User: An exposed helical phenylalanine marks this site on a PadR family transcriptional regulator from the Terrabacteria group. How does my nanobody meet it?

Target: MAKRKVSNMLALAVLSLLTERPMHPYEISSVMQMRQLSTVIKLNNSSLYSVMEALQREELIVPVETQREGRYPERTIYATTDAGRRELFDWLRMLLRKPVTEYTQFAAGLAFLSHLPPAEVTTLLEEQARYVREEISSIRAIIEKADHLGVDRLFLIEDRYSLTLLEARLTFVQQLIQEINDGTLTEMRDEQRIWKVTRPELASLGSDLEKGHDKTDDNPIRNDATSSR

Starting nanobody: QVQLQESGGGLVQAGGSLRLSCAASGNSDFFLRMGWYRQAPGKERELVAGIYWNGITNYADSVKGRFTISRDNAKNTVYLQMNSLKPEDTAVYYCAVIFYYSFRDRGLLDYWGQGTQVTVSS

Predicted starting complex, target first:
Amino acid sequence: MAKRKVSNMLALAVLSLLTERPMHPYEISSVMQMRQLSTVIKLNNSSLYSVMEALQREELIVPVETQREGRYPERTIYATTDAGRRELFDWLRMLLRKPVTEYTQFAAGLAFLSHLPPAEVTTLLEEQARYVREEISSIRAIIEKADHLGVDRLFLIEDRYSLTLLEARLTFVQQLIQEINDGTLTEMRDEQRIWKVTRPELASLGSDLEKGHDKTDDNPIRNDATSSR
Amino acid sequence: QVQLQESGGGLVQAGGSLRLSCAASGNSDFFLRMGWYRQAPGKERELVAGIYWNGITNYADSVKGRFTISRDNAKNTVYLQMNSLKPEDTAVYYCAVIFYYSFRDRGLLDYWGQGTQVTVSS
């Protein structure tokens, strides 16, 4: 399987926008902000210039005019080449055909949540749910307004996808809070309601290491907290 | 801010033609859709035609085949060519532009012209 020569997702945005019309780099940045593309593709000015240099090196874009605004040549207009347009279309086909692993920060938080007391976890998840509800409300308002204005559904596909994901996240978070609160997720044994996993073998081993060996077969091992998945 | 200036309305006999123009000024280069709506007396405003940033167009069923929307990128102007006009096309025609606004807040912004009267006599 061949790998892309320029694989930064920002390159996809650059190829797409320059295929619409030739632009300066600063126009690309402005269009990404105004069209909400920065909500799906991370934009950073130093990465934009690096990506455009890589795209030009691979002959996917070319300079077509240097505009004179002030005294600096940094006002170069770029356009896609035939190869750049073919790359754009091939890339879009692959993105729509084959899922790739996506890593979210929230999933990482869930993987390690047992480091916090259950009561704190539920408090934090309730805050998560409030933020998610606000975002759901915002996207629903966009979709409703677009419908009233007769904006074609083609131009709302990403918003509908985002809404679907947020609704699923809210449902999961609410269920997890319920499982923690009603005790069906795990056993809680103290006033702080901390997560506990006891391993008798580790308890015995820890006591042996701490005390050293004595003349009797007294061998308690202290069990430090061990998280289970 | 975006300002919209409409022109080209007037009185025409059934079967005739008119061409509406809408010139946009200000930060209008990065629109989602520019287009035309109309409102007849006692009726709700309805979408007539739109042109999206990528050049895709859409039309109300009632005008399909008779009306054509186009855009002049150099002048930042959108046009509505109205052919085979019928008395039921009589309305105030409004130019509108729609943006995604993603700076700090996700939303849609819509800007409207003052409207231009089109009257089609039988």

Expert: That residue is target F155, contacted by binder L32, Y52 and N54, numbering each chain sequentially. Binder Y37, I98 and W112 gather around target L149, while CDR3 reaches target Q36 and K145. Everything said here about structure and binding is computed, not measured.

User: Can Y52F, Y100D, S102N and D110G be regarded as beneficial for engaging the target?

Expert: No, they are predicted to be highly detrimental. No reliable pose emerges, so the new contacts are unknown. Binder Y100 hydrogen-bonds to target D159, which an aspartate might repel, and glycine cannot keep binder D110's salt bridge to target K145.

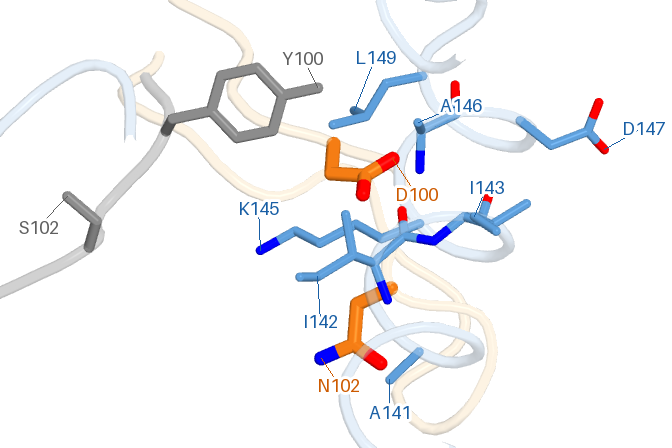
Y100D and S102N overlaid on the earlier pose, with old side chains gray, new ones orange, and target residues including I142, K145 and L149 blue. In every panel, a dashed line is a polar contact in that particular model; a bond that most other predictions lack is treated as absent in the text.

User: Does the W53F, I98L, Y100K variant outperform the parent sequence?

Expert: Yes, it is predicted to bind better, and it becomes the parent sequence. In CDR3, K100 keeps the tyrosine's hydrogen bond to the target F155 backbone and forms salt bridges with target E158 and D159. In CDR2, F53 retains target E20 and R35 and adds F155, while binder L98 stays against target L149. Charge pairing plausibly helps, though no replacement is tested alone.

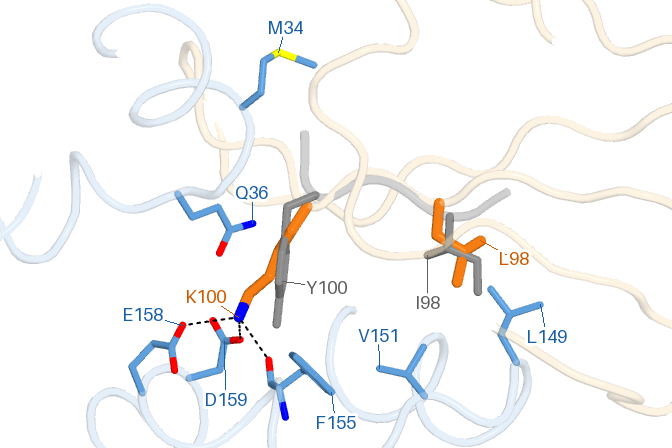
Y100K and I98L with target Q36, L149, F155, E158 and D159.

User: Are F30R, K100S and G107V likely to strengthen binding?

Expert: No, they probably weaken it greatly, as the prediction finds no dependable pose. Serine cannot supply binder K100's salt bridges, and arginine puts charge where binder F30 rests on target V31 and M34. Valine may also strain the loop where binder G107's backbone bonds to target Q36.

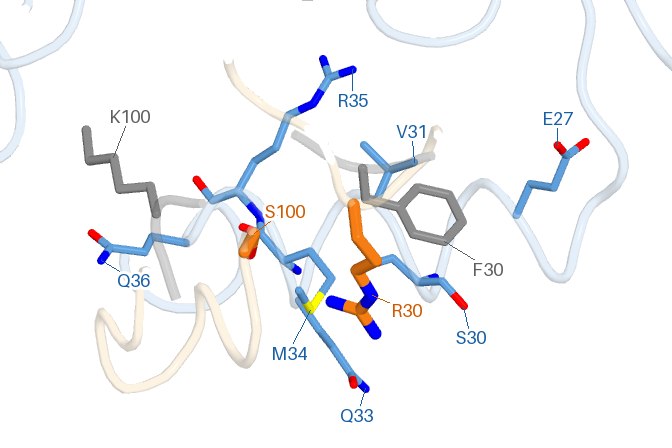
K100S and F30R on the earlier pose, with target V31, M34 and Q36.

User: If F53Y, N54D and S102G were made, would binding suffer?

Expert: Yes, predicted binding suffers badly, with no convincing placement. Binder F53 and N54 both lie against target F155, so an added hydroxyl and charge may suit that ring poorly. Glycine also removes the binder side chain touching target Q36.

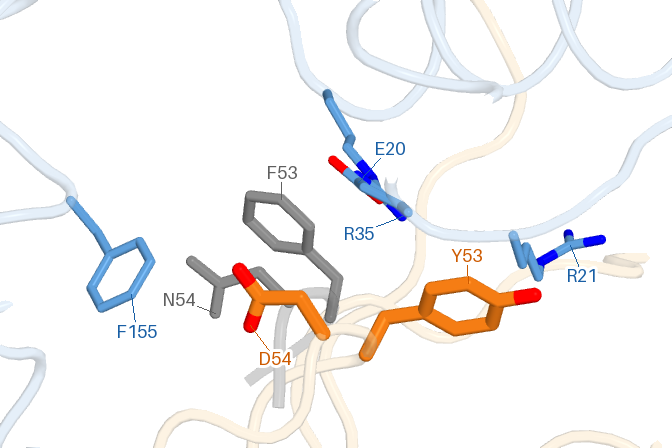
F53Y and N54D on the earlier pose, with target E20, R35 and F155.

User: Describe the binding consequence of L98Y, F99P and G107P.

Expert: Decline, predicted to be steep. In the parent sequence, L98 meets target L149 and F99 meets target M34. The variant has no trustworthy pose, but tyrosine may crowd the first contact and the prolines may distort CDR3.

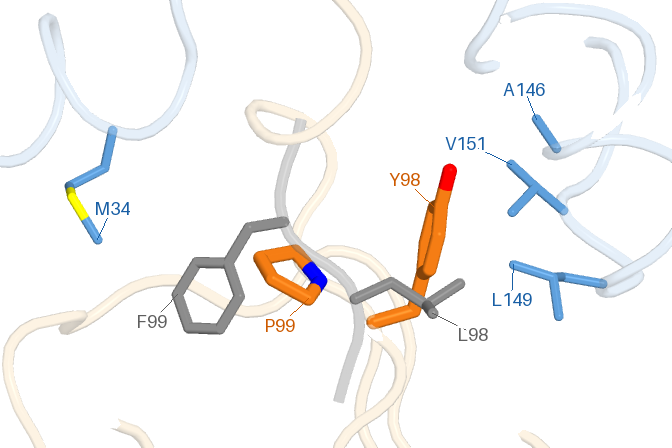
L98Y and F99P with target M34, A146, L149 and V151.

User: Can F53M, L98Y and D110I be considered beneficial?

Expert: No, they are computed to be very detrimental, leaving the pose unresolved. The binder gives up an aromatic ring beside target F155 and the charge that pairs with target K145, and again brings a bulky tyrosine toward target L149. Any of these could matter.

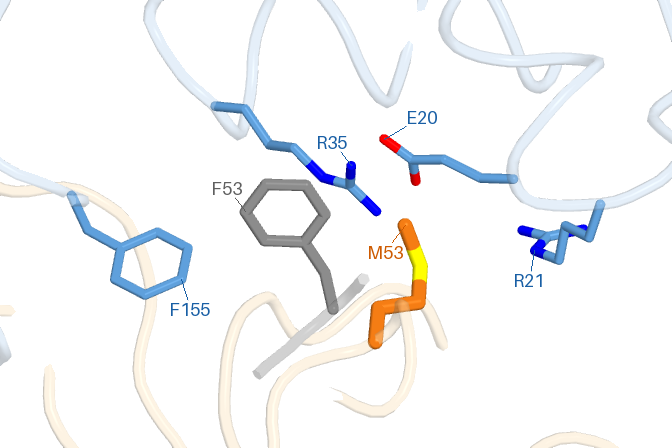
F53M on the earlier pose, with target E20, R35 and F155.

User: Does the Y101T, S102G, R106Y, D110N variant outperform the parent sequence?

Expert: No, it underperforms by far in the prediction, and the pose moves. Binder R106 lies along target I139 and I142 and pairs with D159, whereas Y106 finds no lasting partner. Binder T101 and G102 only graze target M34 and Q36, and N110 loses the salt bridge to target K145. The packing around target L149 also comes apart.

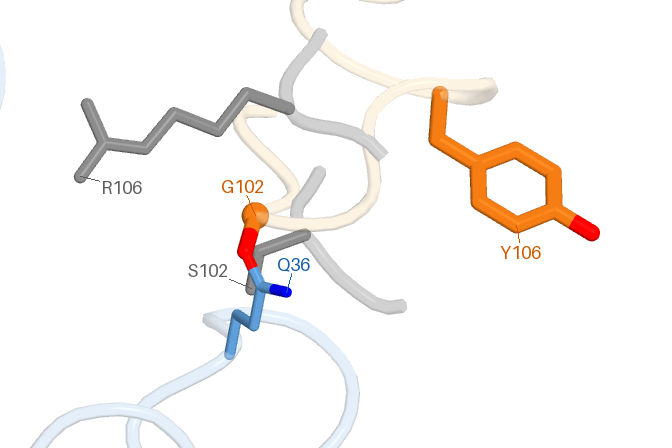
R106Y and S102G near target Q36, with the old binder overlaid on the new pose.

User: Are L98N, G107E and D110E likely to strengthen binding?

Expert: No, they are expected to weaken it sharply. Binder N98 hardly reaches target L149, and binder W112 loses that contact, suggesting that a polar residue undermines this hydrophobic cluster. Binder E110 touches target K145 without the former salt bridge, while E107 keeps the backbone bond to target Q36.

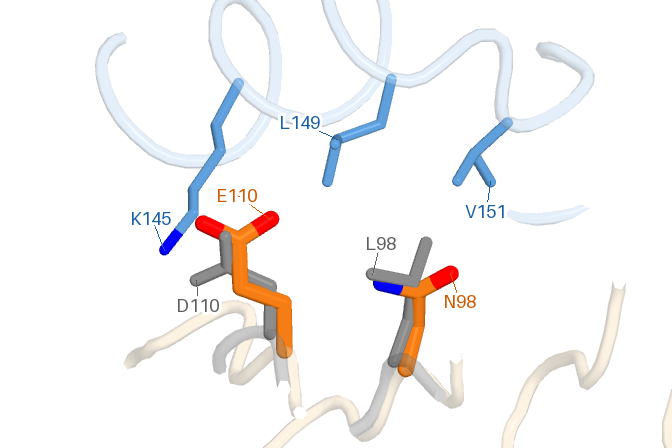
D110E and L98N with target K145, L149 and V151.

User: With F31Y, Y52P, F53M and K100L, would binding suffer?

Expert: Yes, modelled binding suffers severely, and no clear pose remains. The binder loses the CDR2 rings against target F155, and leucine cannot pair with target E158 and D159. Binder F31 only brushes target R35, so its contacts explain little.

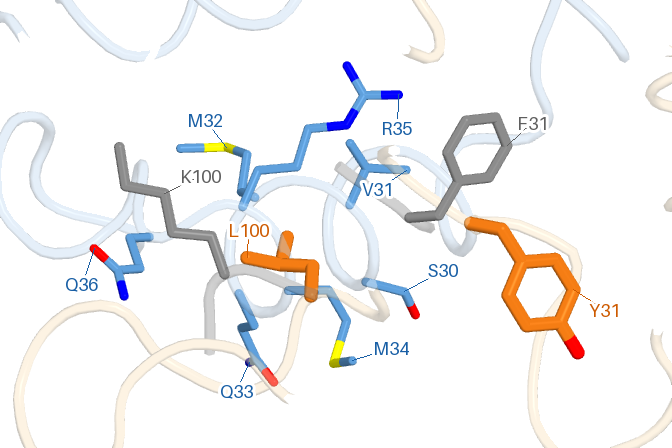
K100L and F31Y on the earlier pose, with target M34, R35 and Q36.

User: What follows from R33L, Y52H, F53D and I56W?

Expert: Decline, and a large one in the prediction. Binder L33 loses the arginine's hydrogen bonds to the target backbone at L149 and G150, and H52 loses the tyrosine's bond to the target D152 backbone. Binder D53 gains a salt bridge to target R35, and W56 settles on target L154 and F155, but these apparently cannot compensate.

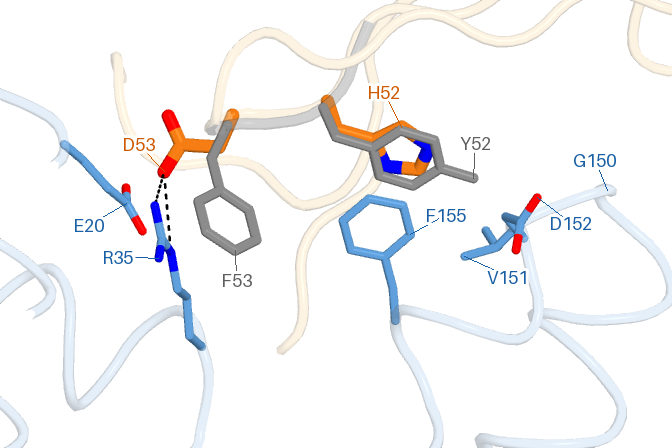
Y52H and F53D with target R35, V151, D152 and F155.

User: Can D29F, F30G, Y101R and S102G be regarded as beneficial?

Expert: Yes, they are predicted to be beneficial, and all enter the parent sequence. In CDR1, F29 rests against target E27, where D29 made little contact, while G30 gives up most of the packing on target V31 and M34. Binder R101 preserves the tyrosine's contacts with target M34 and Q36, and G102 only skims the surface. Binder K100 gains backbone-to-backbone hydrogen bonds with target M34 and Q36. The glycines may let the main chain settle closer, though this step cannot assign credit.

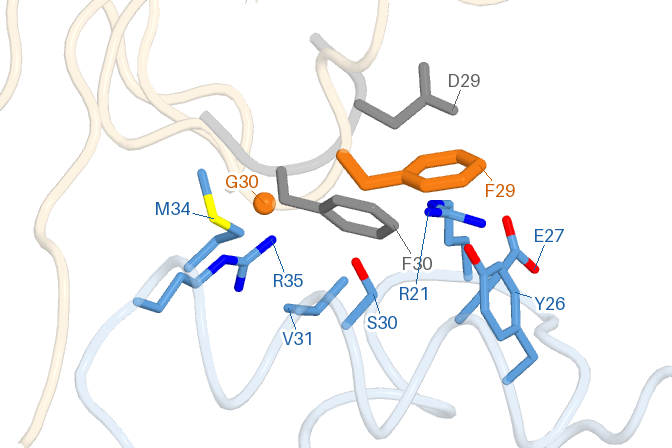
D29F and F30G with target R21, E27, V31 and M34.

User: Does the L98A, F99V, G102S, L109A variant outperform this parent sequence?

Expert: No, it is predicted to underperform heavily, without a credible pose. Shrinking binder L98 and F99 probably removes packing against target L149 and M34. Binder L109 has no stable target contact, so any effect there may be indirect, and S102 merely restores the starting residue.

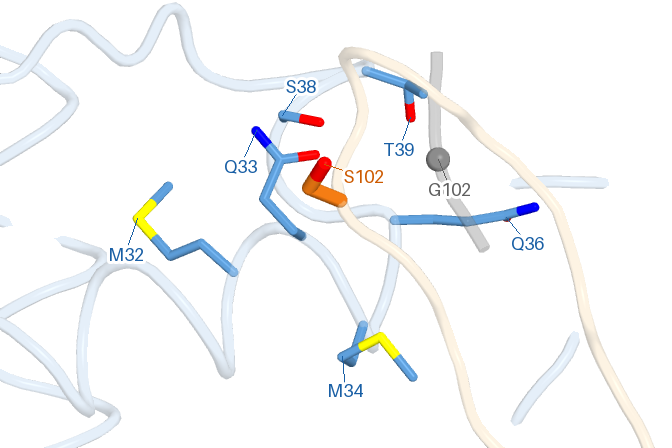
G102S on the earlier pose, with target Q33, Q36, S38 and T39.

User: Are R33L, R106Y and L108Y likely to strengthen binding?

Expert: No, computed binding is much weaker. Binder L33 again loses the bonds to the target backbone at L149 and G150. Binder Y106 trades target I139 and I142 for S138, and Y108 loses the backbone bond to target K145. Binder K100's backbone bonds to target M34 and Q36 disappear too, suggesting that CDR3 is unseated.

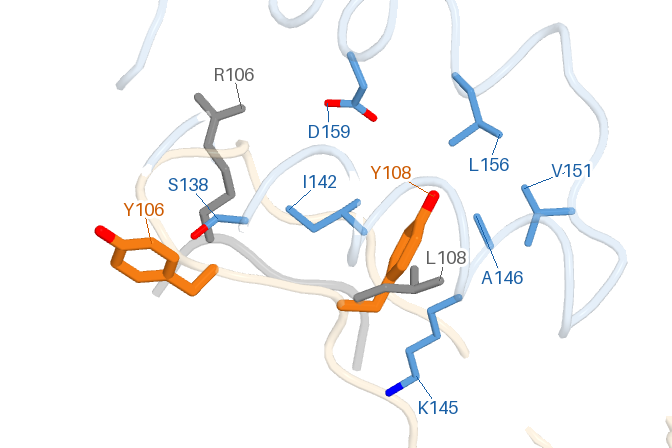
L108Y and R106Y with target S138, I142, K145 and A146.

User: If R33N, N54Y and F103E were made, would binding suffer?

Expert: Yes, it is expected to suffer greatly, and the placement is uncertain. Asparagine is probably too short for binder R33's hydrogen bonds, and tyrosine may crowd target F155. Binder F103 scarcely meets target S38 and T39, leaving its role unclear.

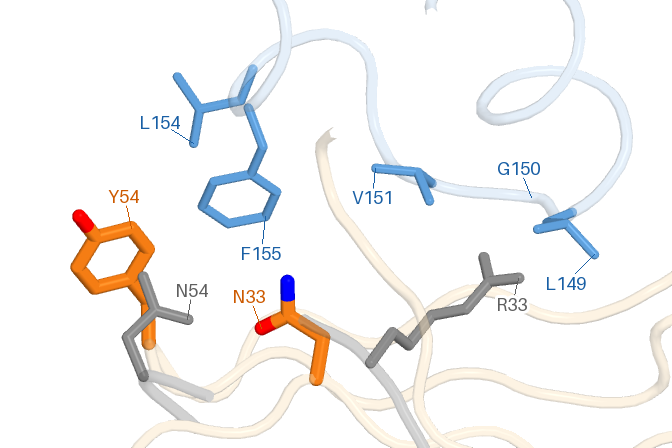
N54Y and R33N with target L149, G150 and F155.

User: Give a verdict on the binding consequence of I56Y, K100P and G107S.

Expert: Decline, clear in the prediction though milder than the earlier ones. Binder P100 touches target R35 but loses the lysine's salt bridges and backbone bonds, consistent with proline lacking both charge and an amide hydrogen. Binder Y56 still meets target F155, and position 107 remains marginal to the interface.

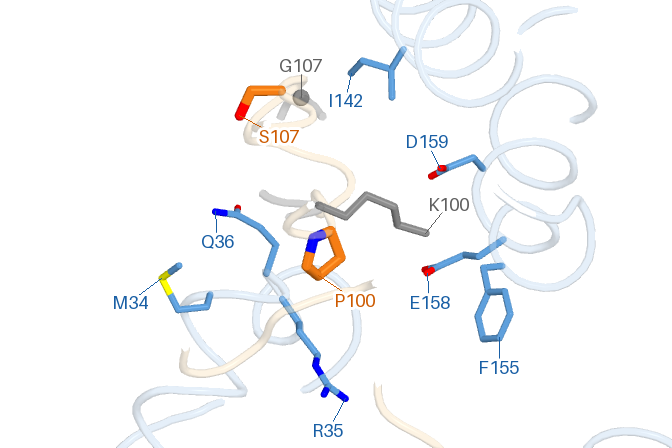
K100P and G107S with target R35, Q36, I142, E158 and D159.

User: Can F29M, G30L, F53L and R101G be considered beneficial?

Expert: No, they are modelled as strongly detrimental, and the nanobody repositions. Binder M29 moves from target E27 to M34, and L30 reaches target R21 and M23. Binder L53 keeps target E20 but loses R35 and F155. Binder G101 and K100 both lose their backbone bonds to target Q36, so the new CDR1 contacts may come at CDR3's expense.

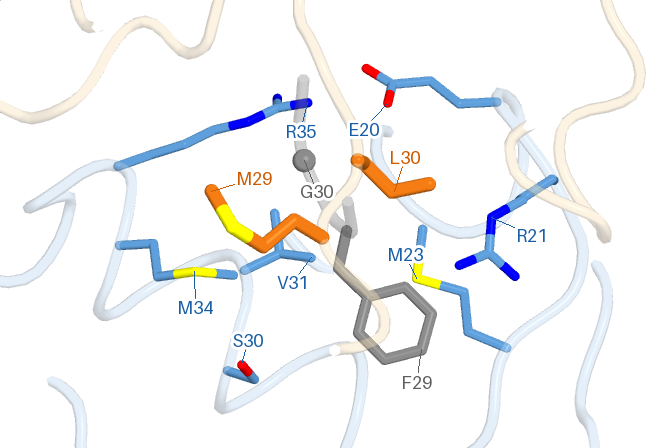
F29M and G30L with target R21, M23 and M34.

User: Does the Y52F, N54W, K100Q, F103N variant outperform the parent sequence?

Expert: No, its predicted binding falls far short, with no well-defined pose. Phenylalanine lacks binder Y52's hydroxyl, the likely partner of the target D152 backbone, and glutamine cannot form salt bridges with target E158 and D159. Tryptophan may also be too large beside target F155.

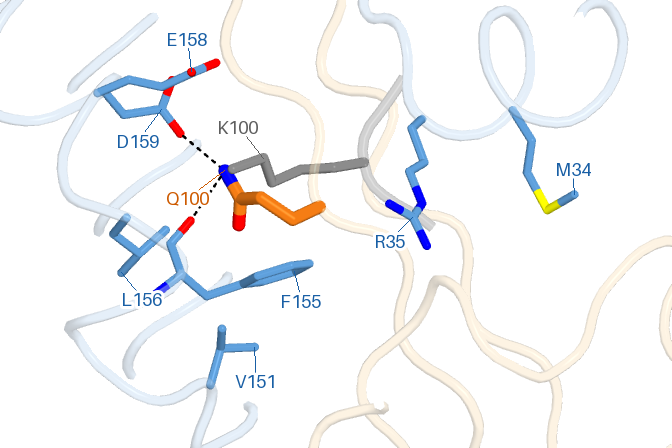
K100Q with target R35, F155, E158 and D159.

User: Which design is best overall?

Expert: The one carrying D29F, F30G, W53F, I98L, Y100K, Y101R and S102G. It is predicted to bind better than the start, with moderate confidence in its interface.

Final nanobody: QVQLQESGGGLVQAGGSLRLSCAASGNSFGFLRMGWYRQAPGKERELVAGIYFNGITNYADSVKGRFTISRDNAKNTVYLQMNSLKPEDTAVYYCAVLFKRGFRDRGLLDYWGQGTQVTVSS

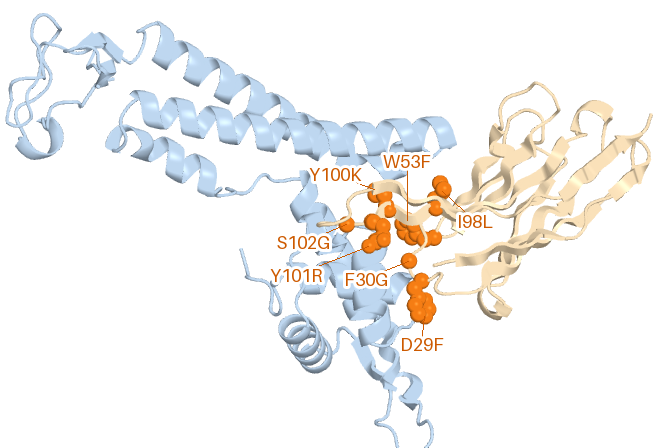
The whole final complex, with the target pale blue, the binder pale orange and side chains that differ from the start as orange spheres.

User: What does this target want from a binder?

Expert: Because replacements come in groups, individual preferences are inferences. The predictions favor lysine at binder position 100, its charge facing target E158 and D159 and its backbone bonded along target M34 to Q36. They favor aromatic binder Y52 and F53 against target F155, and a hydrophobic cluster of binder Y37, L98 and W112 around target L149.

Around that core, they favor a long hydrogen-bond donor at binder R33, a short acid at D110 for target K145, and binder R106 and L108 along the target helix from I139 to A146. Binder glycines at 30 and 102 fare well together with F29 and R101.

They disfavor combinations that remove the binder's positive charge at 100, replace R33 or D110, make position 98 tiny, polar or bulky, or put proline into CDR3. New side-chain contacts appear to be a poor trade when hydrogen bonds to the target backbone are lost.